Q: A tyrosine sits among the charged side chains of a helix in this target, a YdhG-like domain-containing protein from Bernardetia. The binder is a nanobody, and each chain is numbered sequentially, with no antibody scheme.

The target sequence is MKKSEAVSEYFFKQEKYQNELFYLRKLIFEQLPNVKESIKWKMPFYDYQKKPLLYLRPIKENLIIGFMDGANLEDEEHLFAQKSLSLKRIRYLYFPQIIEQENIENLTEKEIEIQNKELQLFEQNFCKMLQKATIFIDNKSANS

The starting design is EVQLVESGGGLVQAGGSLRLSCVASGITVRKSLMAWYRQPPGNERDWVATIWVVRLRYADSVKGRFTVSRDNAKNTLYLQMNSLEPEDTATYYCWDGFTEIWGQGTLVTVSS

Predicted complex (target, then binder):
């Protein structure tokens, strides 16, 4: 397996967003089987073709997915966050808020459907931006 | 120690139903990313279904026929298989995405 023990240790230490991190890892490897994960700057990084692709950063109120070349990607649907962009090339997606796992048995079928659709939409948007990011890296790597 | 134990496999006629169970220890099924895979005889292991929080994903070949569920009190993952077809014949495996541990599998044989 291409999975890093250091990244797994990082995930297991997270009191918040632990499950979201494991879910994102599975989704990333499904899309990019040869991607390399590692810990850089004390957070999980994912490298595509030996180039930094994205990182995962849990913060107090959000789980951030930072696309290293996000500014260079076409974003017609405005999927990236519109917060202050002091970082030149990096753009963010936020993982959607989901209902706490302890309360999952108390959800109605409609609430389950709504949250499932929110996660499905996030998956589609994330994979779309992931594809654009790999194409950008492939284009720059054409000179190698 | 993490352990996943599948059960419920067997011989069933086409059109029939089976429910597979995966009892987990060393992990909490409700908190984990869990999946079912199957390996048809002489073939590679294929993804069947995934459950995470409320997100359920199914392979196209099983949509509408198979349902994943869990019983958090028993720390058990289920796969309900309805309208079984001979091409569903396989060894079915439970998988935990946190530990990447596989169960030992349970054989399902669907006869014509």
């Amino acid at each position: 397996m291409k999975k890093s023990e250091a990244v797994s240790e990082y995930f297991f230490k997270q009191e918040k967003y632990q499950n979201e991190l494991f879910y994102l890892r599975k989704l990333i490897f499904e899309q990019l089987p040869n991607v390399k994960e590692s810990i850089k700057w004390k957070m999980p990084f994912y490298d595509y073709q030996k180039k930094p692709l994205l990182y995962l950063r849990p913060i107090k109120e959000n789980l951030i997915i930072g696309f290293m070349d996000g500014a260079n990607l076409e974003d017609e649907e405005h999927l990236f966050a519109q917060k202050s962009l002091s970082l030149k090339r990096i753009r963010y997606l936020y993982f959607p808020q989901i209902i706490e796992q302890e309360n999952i048995e108390n959800l109605t079928e409609k609430e389950i459907e709504i949250q499932n659709k929110e996660l499905q939409l996030f998956e589609q948007n994330f994979c779309k931006m992931l594809q654009k990011a790999t194409i950008f890296i492939d284009n720059k790597s054409a000179n190698s | 120690e993490v352990q996943l134990v599948e059960s419920g496999g067997g011989l069933v006629q086409a059109g029939g139903s089976l429910r597979l169970s995966c009892v987990a220890s060393g992990i909490t099924v409700r908190k984990s990313l869990m999946a079912w895979y199957r390996q048809p005889p002489g073939n590679e292991r294929d993804w069947v279904a995934t459950i995470w929080v409320v997100r359920l994903r199914y392979a196209d070949s099983v949509k509408g026929r198979f349902t994943v569920s869990r019983d958090n009190a028993k720390n058990t993952l289920y796969l309900q298989m309805n309208s079984l077809e001979p091409e569903d014949t396989a060894t079915y495996y439970c998988w935990d995405g946190f530990t990447e541990i596989w169960g030992q599998g349970t054989l399902v044989t669907v006869s014509s």

How does the binder meet that tyrosine?

A: All structures and outcomes here are a model's predictions, plausible but not verified by measurement. The tyrosine is target Tyr23, met by Leu33 from the binder's CDR1 loop and Trp52 from CDR2. CDR2 also reaches the target helix carrying Asn116, Leu119 and Glu123, while CDR3 lies against target Lys3, Phe22 and Lys26.

Q: What do p.Arg30Ala and p.Lys31Asn in CDR1 do, together with p.Trp52Phe in CDR2 and p.Glu100Asp in CDR3?

A: They are predicted to be harmless, ranking about the same, so the starting design stays. Ala30 loses a hydrogen bond to the backbone of target Gln101, a residue that Asn31 now rests against. Phe52 keeps target Asn19, Tyr23 and Phe95 but trades Glu20 and Ile98 for Leu119. Asp100, still acidic, preserves the salt bridge to target Lys3.

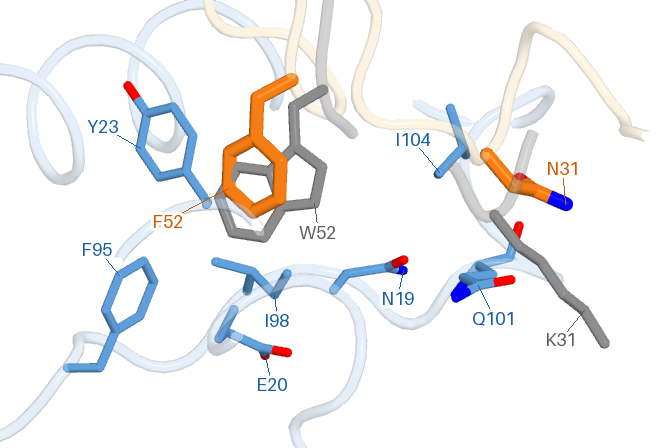
The substitutions p.Trp52Phe and p.Lys31Asn, with old side chains in gray, new ones in orange, and target residues including Tyr23, Phe95 and Gln101 in blue. Throughout, dashed lines are the polar contacts of just the one model drawn; only those that persist from model to model count as bonds in the text.

Q: What about p.Val54Ser in CDR2?

A: It ranks worse. Val54 lies against target Ile112, Gln115 and Asn116. A small, polar serine may cover that patch less well, though the candidate cannot be placed reliably.

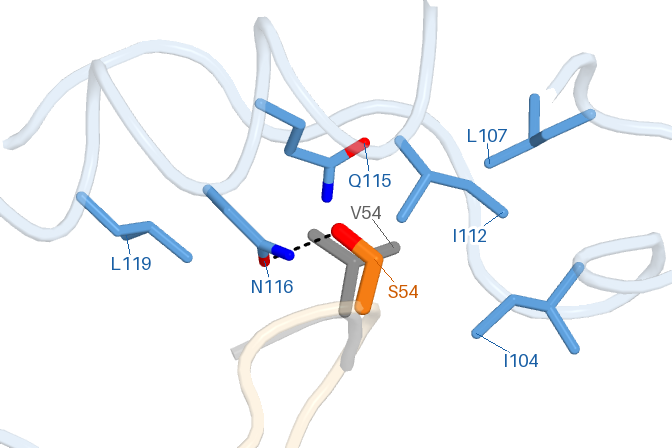
The p.Val54Ser substitution near target Ile112, Gln115 and Asn116.

Q: How does p.Leu33Ile in CDR1 fare?

A: This candidate is predicted to bind more weakly. Leu33 rests on target Tyr23 and Lys26. Isoleucine is similarly hydrophobic but branches nearer the backbone; its placement is uncertain, so the contacts do not explain the loss.

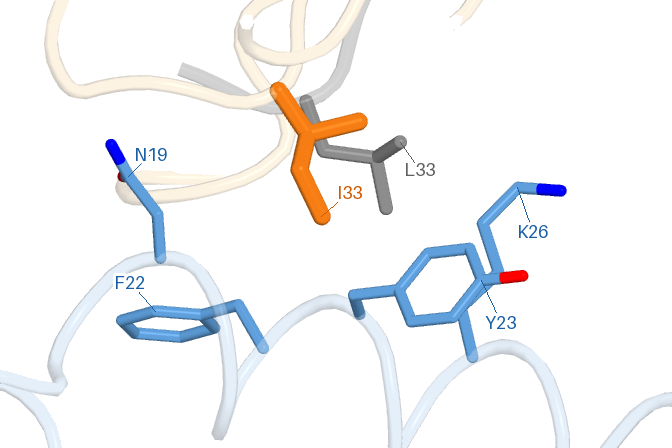
The p.Leu33Ile substitution beside target Phe22, Tyr23 and Lys26.

Q: And p.Arg55Trp in CDR2?

A: It is predicted to be harmful. Arg55 hydrogen-bonds to target Asn116, runs along Leu119 and Gln120, and forms a salt bridge with Glu123. No dependable pose emerges with tryptophan, whose bulky double ring may fit this partly polar surface poorly.

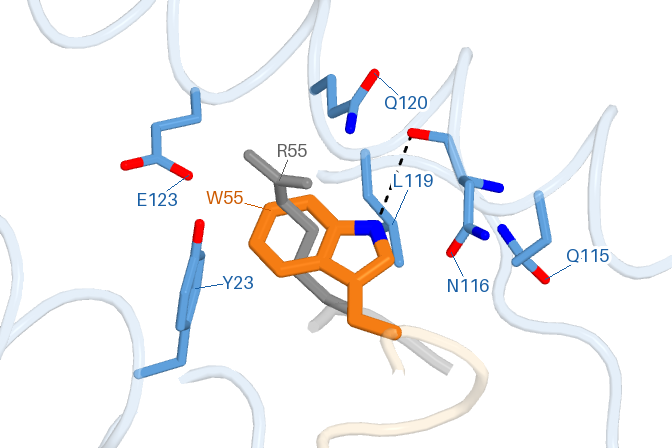
The p.Arg55Trp substitution with target Asn116, Leu119 and Glu123.

Q: Suppose p.Leu33Trp comes with p.Arg55Lys and p.Leu56Gln?

A: The combination ranks worse. It adds bulk beside target Tyr23, shortens the basic side chain facing Glu123, and makes polar a CDR2 leucine that only grazes Asn116. The new arrangement is unclear, and no single substitution can be blamed.

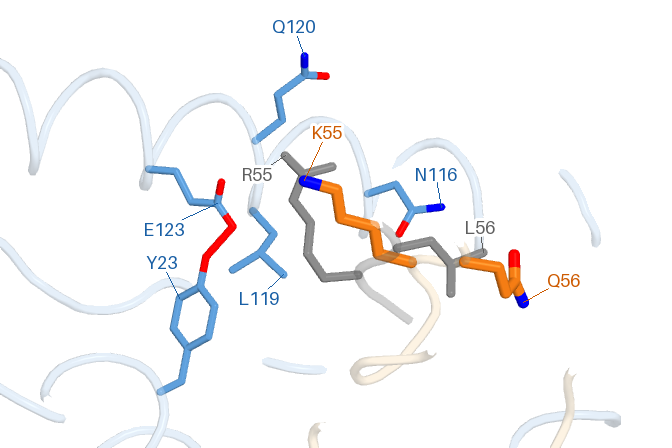
The substitutions p.Arg55Lys and p.Leu56Gln near target Asn116 and Glu123.

Q: What does p.Arg30Ser do alone?

A: Weaker binding is predicted. Arg30 donates a hydrogen bond to the backbone of target Gln101. Serine may be too short to supply it in this design, but its contacts are unresolved.

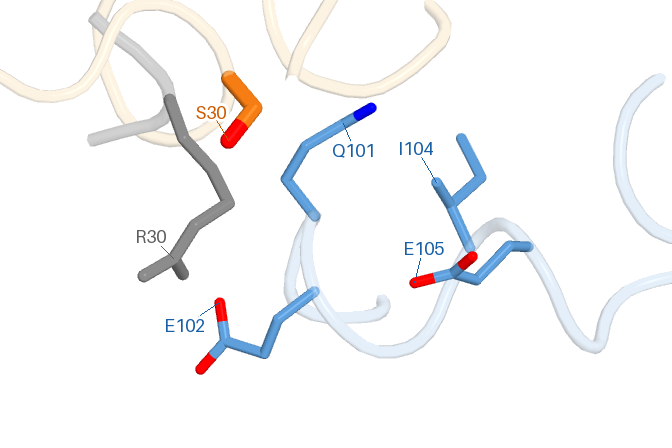
The p.Arg30Ser substitution beside target Gln101, Glu102 and Glu105.

Q: How about p.Leu33Phe and p.Leu56Ala, with p.Phe98Leu in CDR3?

A: Together they are predicted to be harmful. A ring arrives beside target Tyr23, another leaves Asn19 and Phe22, and binder Leu56 is trimmed. The pose is doubtful, and the effects cannot be separated.

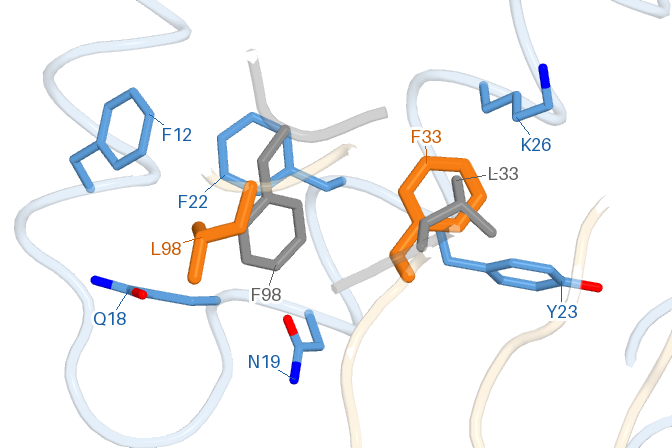
The substitutions p.Phe98Leu and p.Leu33Phe with target Asn19, Phe22 and Tyr23.

Q: And p.Leu56Ser by itself?

A: It ranks worse and has no settled placement. Leu56 only brushes target Asn116, so direct contacts do not account for this. The leucine might instead support the shape of CDR2.

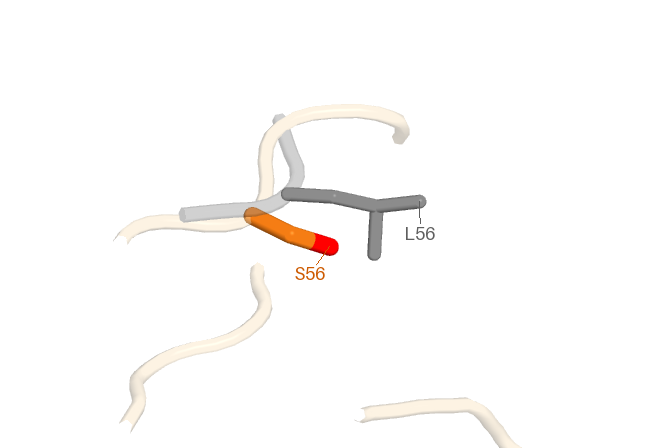
The p.Leu56Ser substitution, with no target residue close enough to draw.

Q: What comes of p.Val29Ile, p.Arg30Ser and p.Lys31Asn in CDR1, plus p.Val53Arg in CDR2?

A: This set is predicted to bind more weakly. In the starting design, Val29 has no steady partner, Arg30 and Lys31 lie by target Gln101, and Val53 meets the hydrophobic target residues Ile98 and Ile104. The set moves positive charge from CDR1 to CDR2, but without a trustworthy structure the cause stays open.

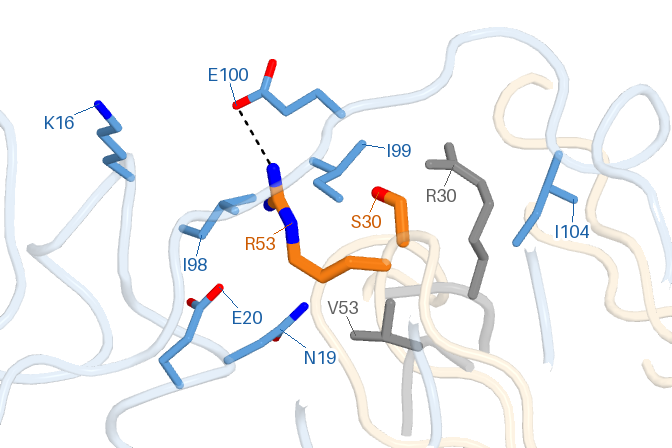
The substitutions p.Val53Arg and p.Arg30Ser near target Glu20, Ile98 and Ile104.

Q: What if p.Leu33Ser joins p.Val53Tyr, p.Val54Ile and p.Arg57Asn in CDR2?

A: That also ranks worse, leaving the start as the best design so far. It shrinks the side chain facing target Tyr23, enlarges both valines, and removes the charge that pairs with target Glu30. Any of these could matter, and the new contacts are unknown.

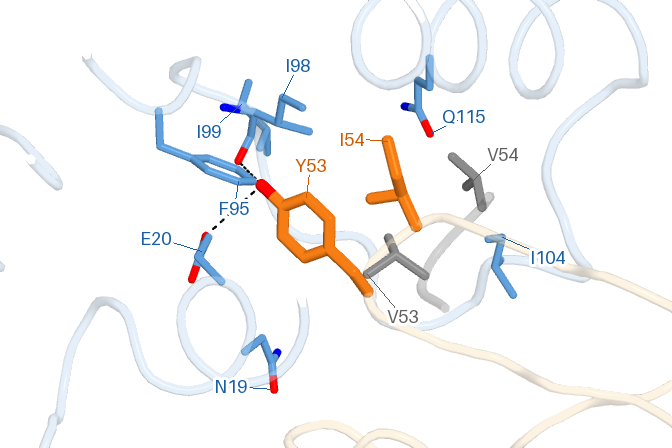
The substitutions p.Val53Tyr and p.Val54Ile with target Ile98, Ile104 and Gln115.

Q: What does p.Ser32Lys in CDR1 do?

A: It is predicted to be helpful, and this candidate becomes the best design so far. Ser32 has no steady target contact, and Lys32 merely grazes target Asn19. The benefit may be indirect: binder Trp52 gains a hydrogen bond to target Asn19, while binder Leu33 and Phe98 reach target Phe22 and Gln18, respectively.

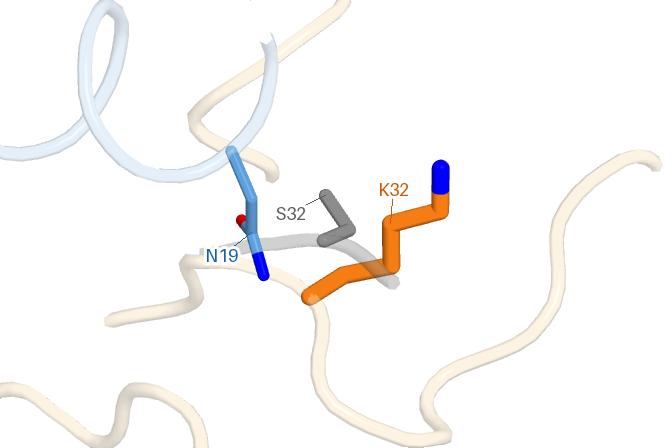
The p.Ser32Lys substitution beside target Asn19.

Q: With Lys32 carried forward, how does p.Arg57Gln fare?

A: It ranks far worse. Binder Arg57 now lies against target Leu27 and forms salt bridges with Glu30 and Glu123. Neutral glutamine cannot pair with those charges, a likely cause, although its own position is undetermined.

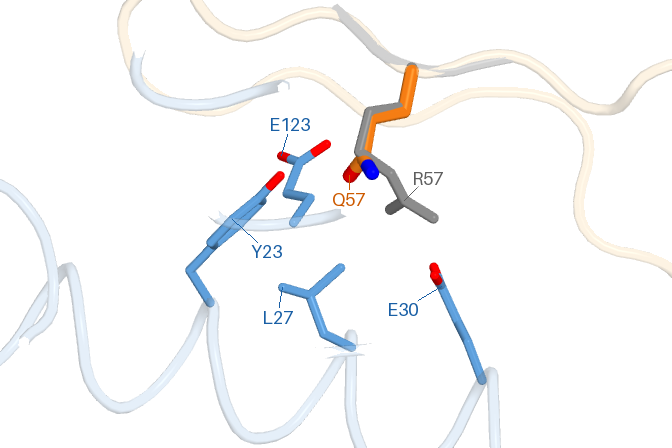
The p.Arg57Gln variant laid onto the earlier design's pose, with target Leu27, Glu30 and Glu123.

Q: And p.Val54Ser on this background?

A: Much weaker binding is predicted. Val54 here contacts target Ile104, Ile112 and Gln115. The candidate again has no reliable pose; serine may give up hydrophobic contact that nothing in this design replaces.

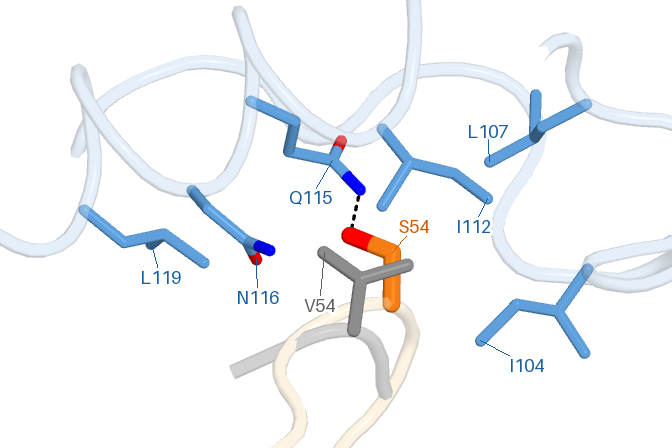
The p.Val54Ser substitution near target Ile104, Ile112 and Gln115.

Q: What about p.Arg30Leu, p.Lys31Tyr, p.Arg55Thr and p.Glu100Gln together?

A: They are predicted to be very harmful. Beforehand, binder Arg30 pairs with target Glu105, binder Arg55 with target Glu123, and binder Glu100 with target Lys3 and Arg25. Binder Lys31 meets target Asn19 and Gln101. Removing so much charge at once may explain the drop, though the resulting interface is uncertain.

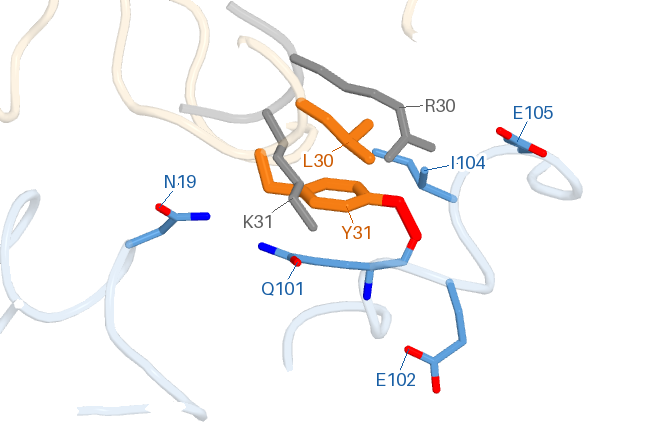
The substitutions p.Lys31Tyr and p.Arg30Leu with target Asn19, Gln101 and Glu105.

Q: How does p.Leu56Asn do?

A: Far worse is how it ranks, with no clear placement. Losing a glancing contact with target Asn116 hardly explains that. As with serine here, a polar replacement may unsettle the loop.

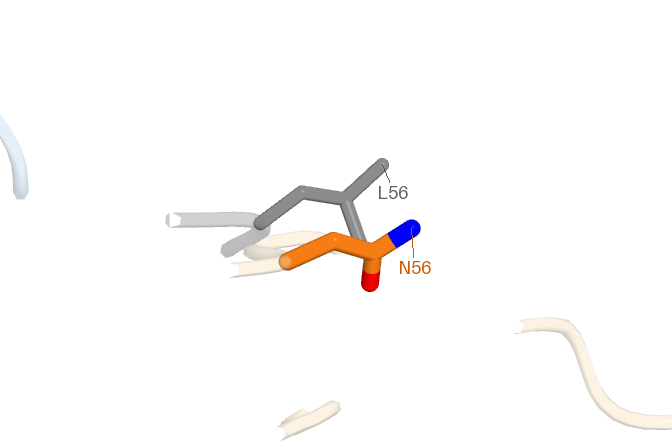
The p.Leu56Asn substitution, with no target residue near enough to show.

Q: What happens with p.Trp52Phe, p.Val54Ser and p.Arg55Tyr, all in CDR2?

A: This candidate is predicted to bind more tightly, and all three substitutions join Lys32. Phe52 keeps an aromatic ring against target Asn19, Glu20, Tyr23, Phe95 and Ile98, but loses tryptophan's hydrogen bonding to Asn19 and its contact with Leu119. Ser54 exchanges hydrophobic contact for a hydrogen bond to target Gln115. Tyr55 rests on target Leu119 without arginine's polar links.

Elsewhere, binder Tyr37 and Thr50 lose target Lys26, and binder Glu100 loses target Arg25, so the contacts do not readily explain the gain. Since Ser54 alone ranks far worse, its effect seems to depend on its neighbors.

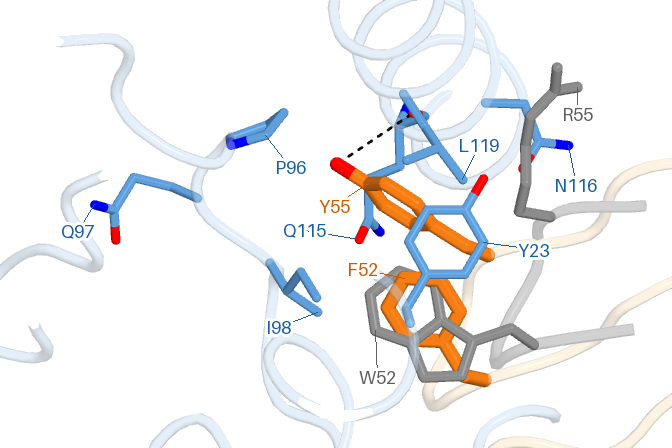
The substitutions p.Trp52Phe and p.Arg55Tyr near target Tyr23, Ile98 and Leu119.

Q: What does p.Leu33Ile do in this design?

A: It ranks far better and is carried forward. Ile33 keeps leucine's contacts with target Phe22 and Tyr23 and adds Lys26, which regains its hydrogen bond with binder framework residue Tyr37. Binder Tyr55 gains a backbone hydrogen bond to target Asn116 and contact with Glu123, although Phe52 loses target Ile98 and Ser54 its bond to target Gln115. The same substitution ranks worse in the starting design, so isoleucine's shape probably suits this helix only alongside the intervening changes.

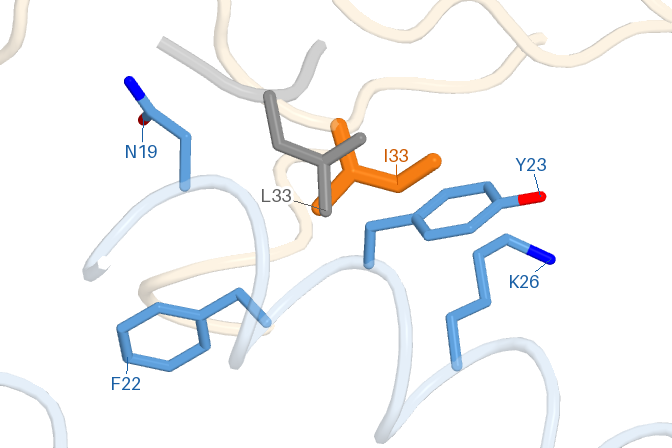
The p.Leu33Ile substitution with target Phe22, Tyr23 and Lys26.

Q: And p.Arg30Ser, p.Lys32Arg, p.Val53Arg and p.Phe98Pro, spanning all three loops?

A: The set is predicted to be helpful and is kept. Arg53 retains valine's contact with target Ile98 and adds salt bridges to target Glu20 and Glu100, as suits a long chain with a charged tip. That may offset losses: Ser30 gives up target Gln101 and Glu102, and Pro98 keeps target Phe12 and Phe22 but not Gln18 or Asn19. Arg32, like lysine, just skims target Asn19. No substitution earns sole credit, and Ser30 and Arg53 also appear together in an earlier candidate that ranks worse.

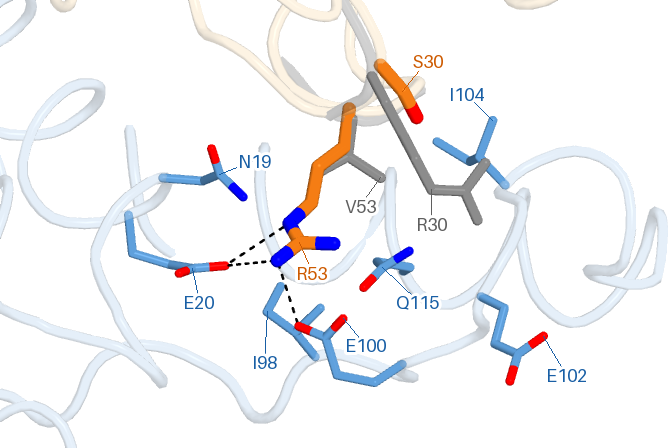
The substitutions p.Val53Arg and p.Arg30Ser with target Glu20, Ile98 and Glu100.

Q: Which design is best overall?

A: That last candidate, which ranks far better than the start and has a confidently predicted interface. It carries p.Arg30Ser, p.Ser32Arg, p.Leu33Ile, p.Trp52Phe, p.Val53Arg, p.Val54Ser, p.Arg55Tyr and p.Phe98Pro.

Its sequence is EVQLVESGGGLVQAGGSLRLSCVASGITVSKRIMAWYRQPPGNERDWVATIFRSYLRYADSVKGRFTVSRDNAKNTLYLQMNSLEPEDTATYYCWDGPTEIWGQGTLVTVSS

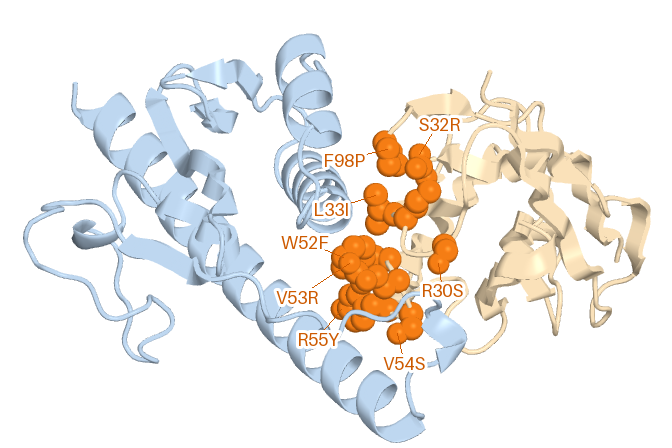
The whole final complex, with the target pale blue, the binder pale orange, and side chains that differ from the start as orange spheres.

Q: So what does this target want from a binder?

A: The predictions favor a hydrophobic center: Ile33 against target Phe22, Tyr23 and Lys26, an aromatic ring at binder position 52 against target Tyr23 and Phe95, and a nonpolar residue at binder position 98 by target Phe22. Binder Tyr37, Thr50 and Trp95 surround target Lys26, while the polar Ser54 and Tyr55 hydrogen-bond to target Asn116 and Glu123, respectively.

Around that center they favor complementary charges: binder Arg57 for target Glu30 and Glu123, binder Arg53 for target Glu20 and Glu100, binder Lys31 for target Glu100, and an acid at binder position 100 for target Lys3 and Arg25.

They argue against neutralizing binder Arg57, making Leu56 polar, or putting tryptophan at position 55. Binder Ile33, Ser54 and Ser30 each rank worse alone in the starting design, so they are favored only in the company of other substitutions.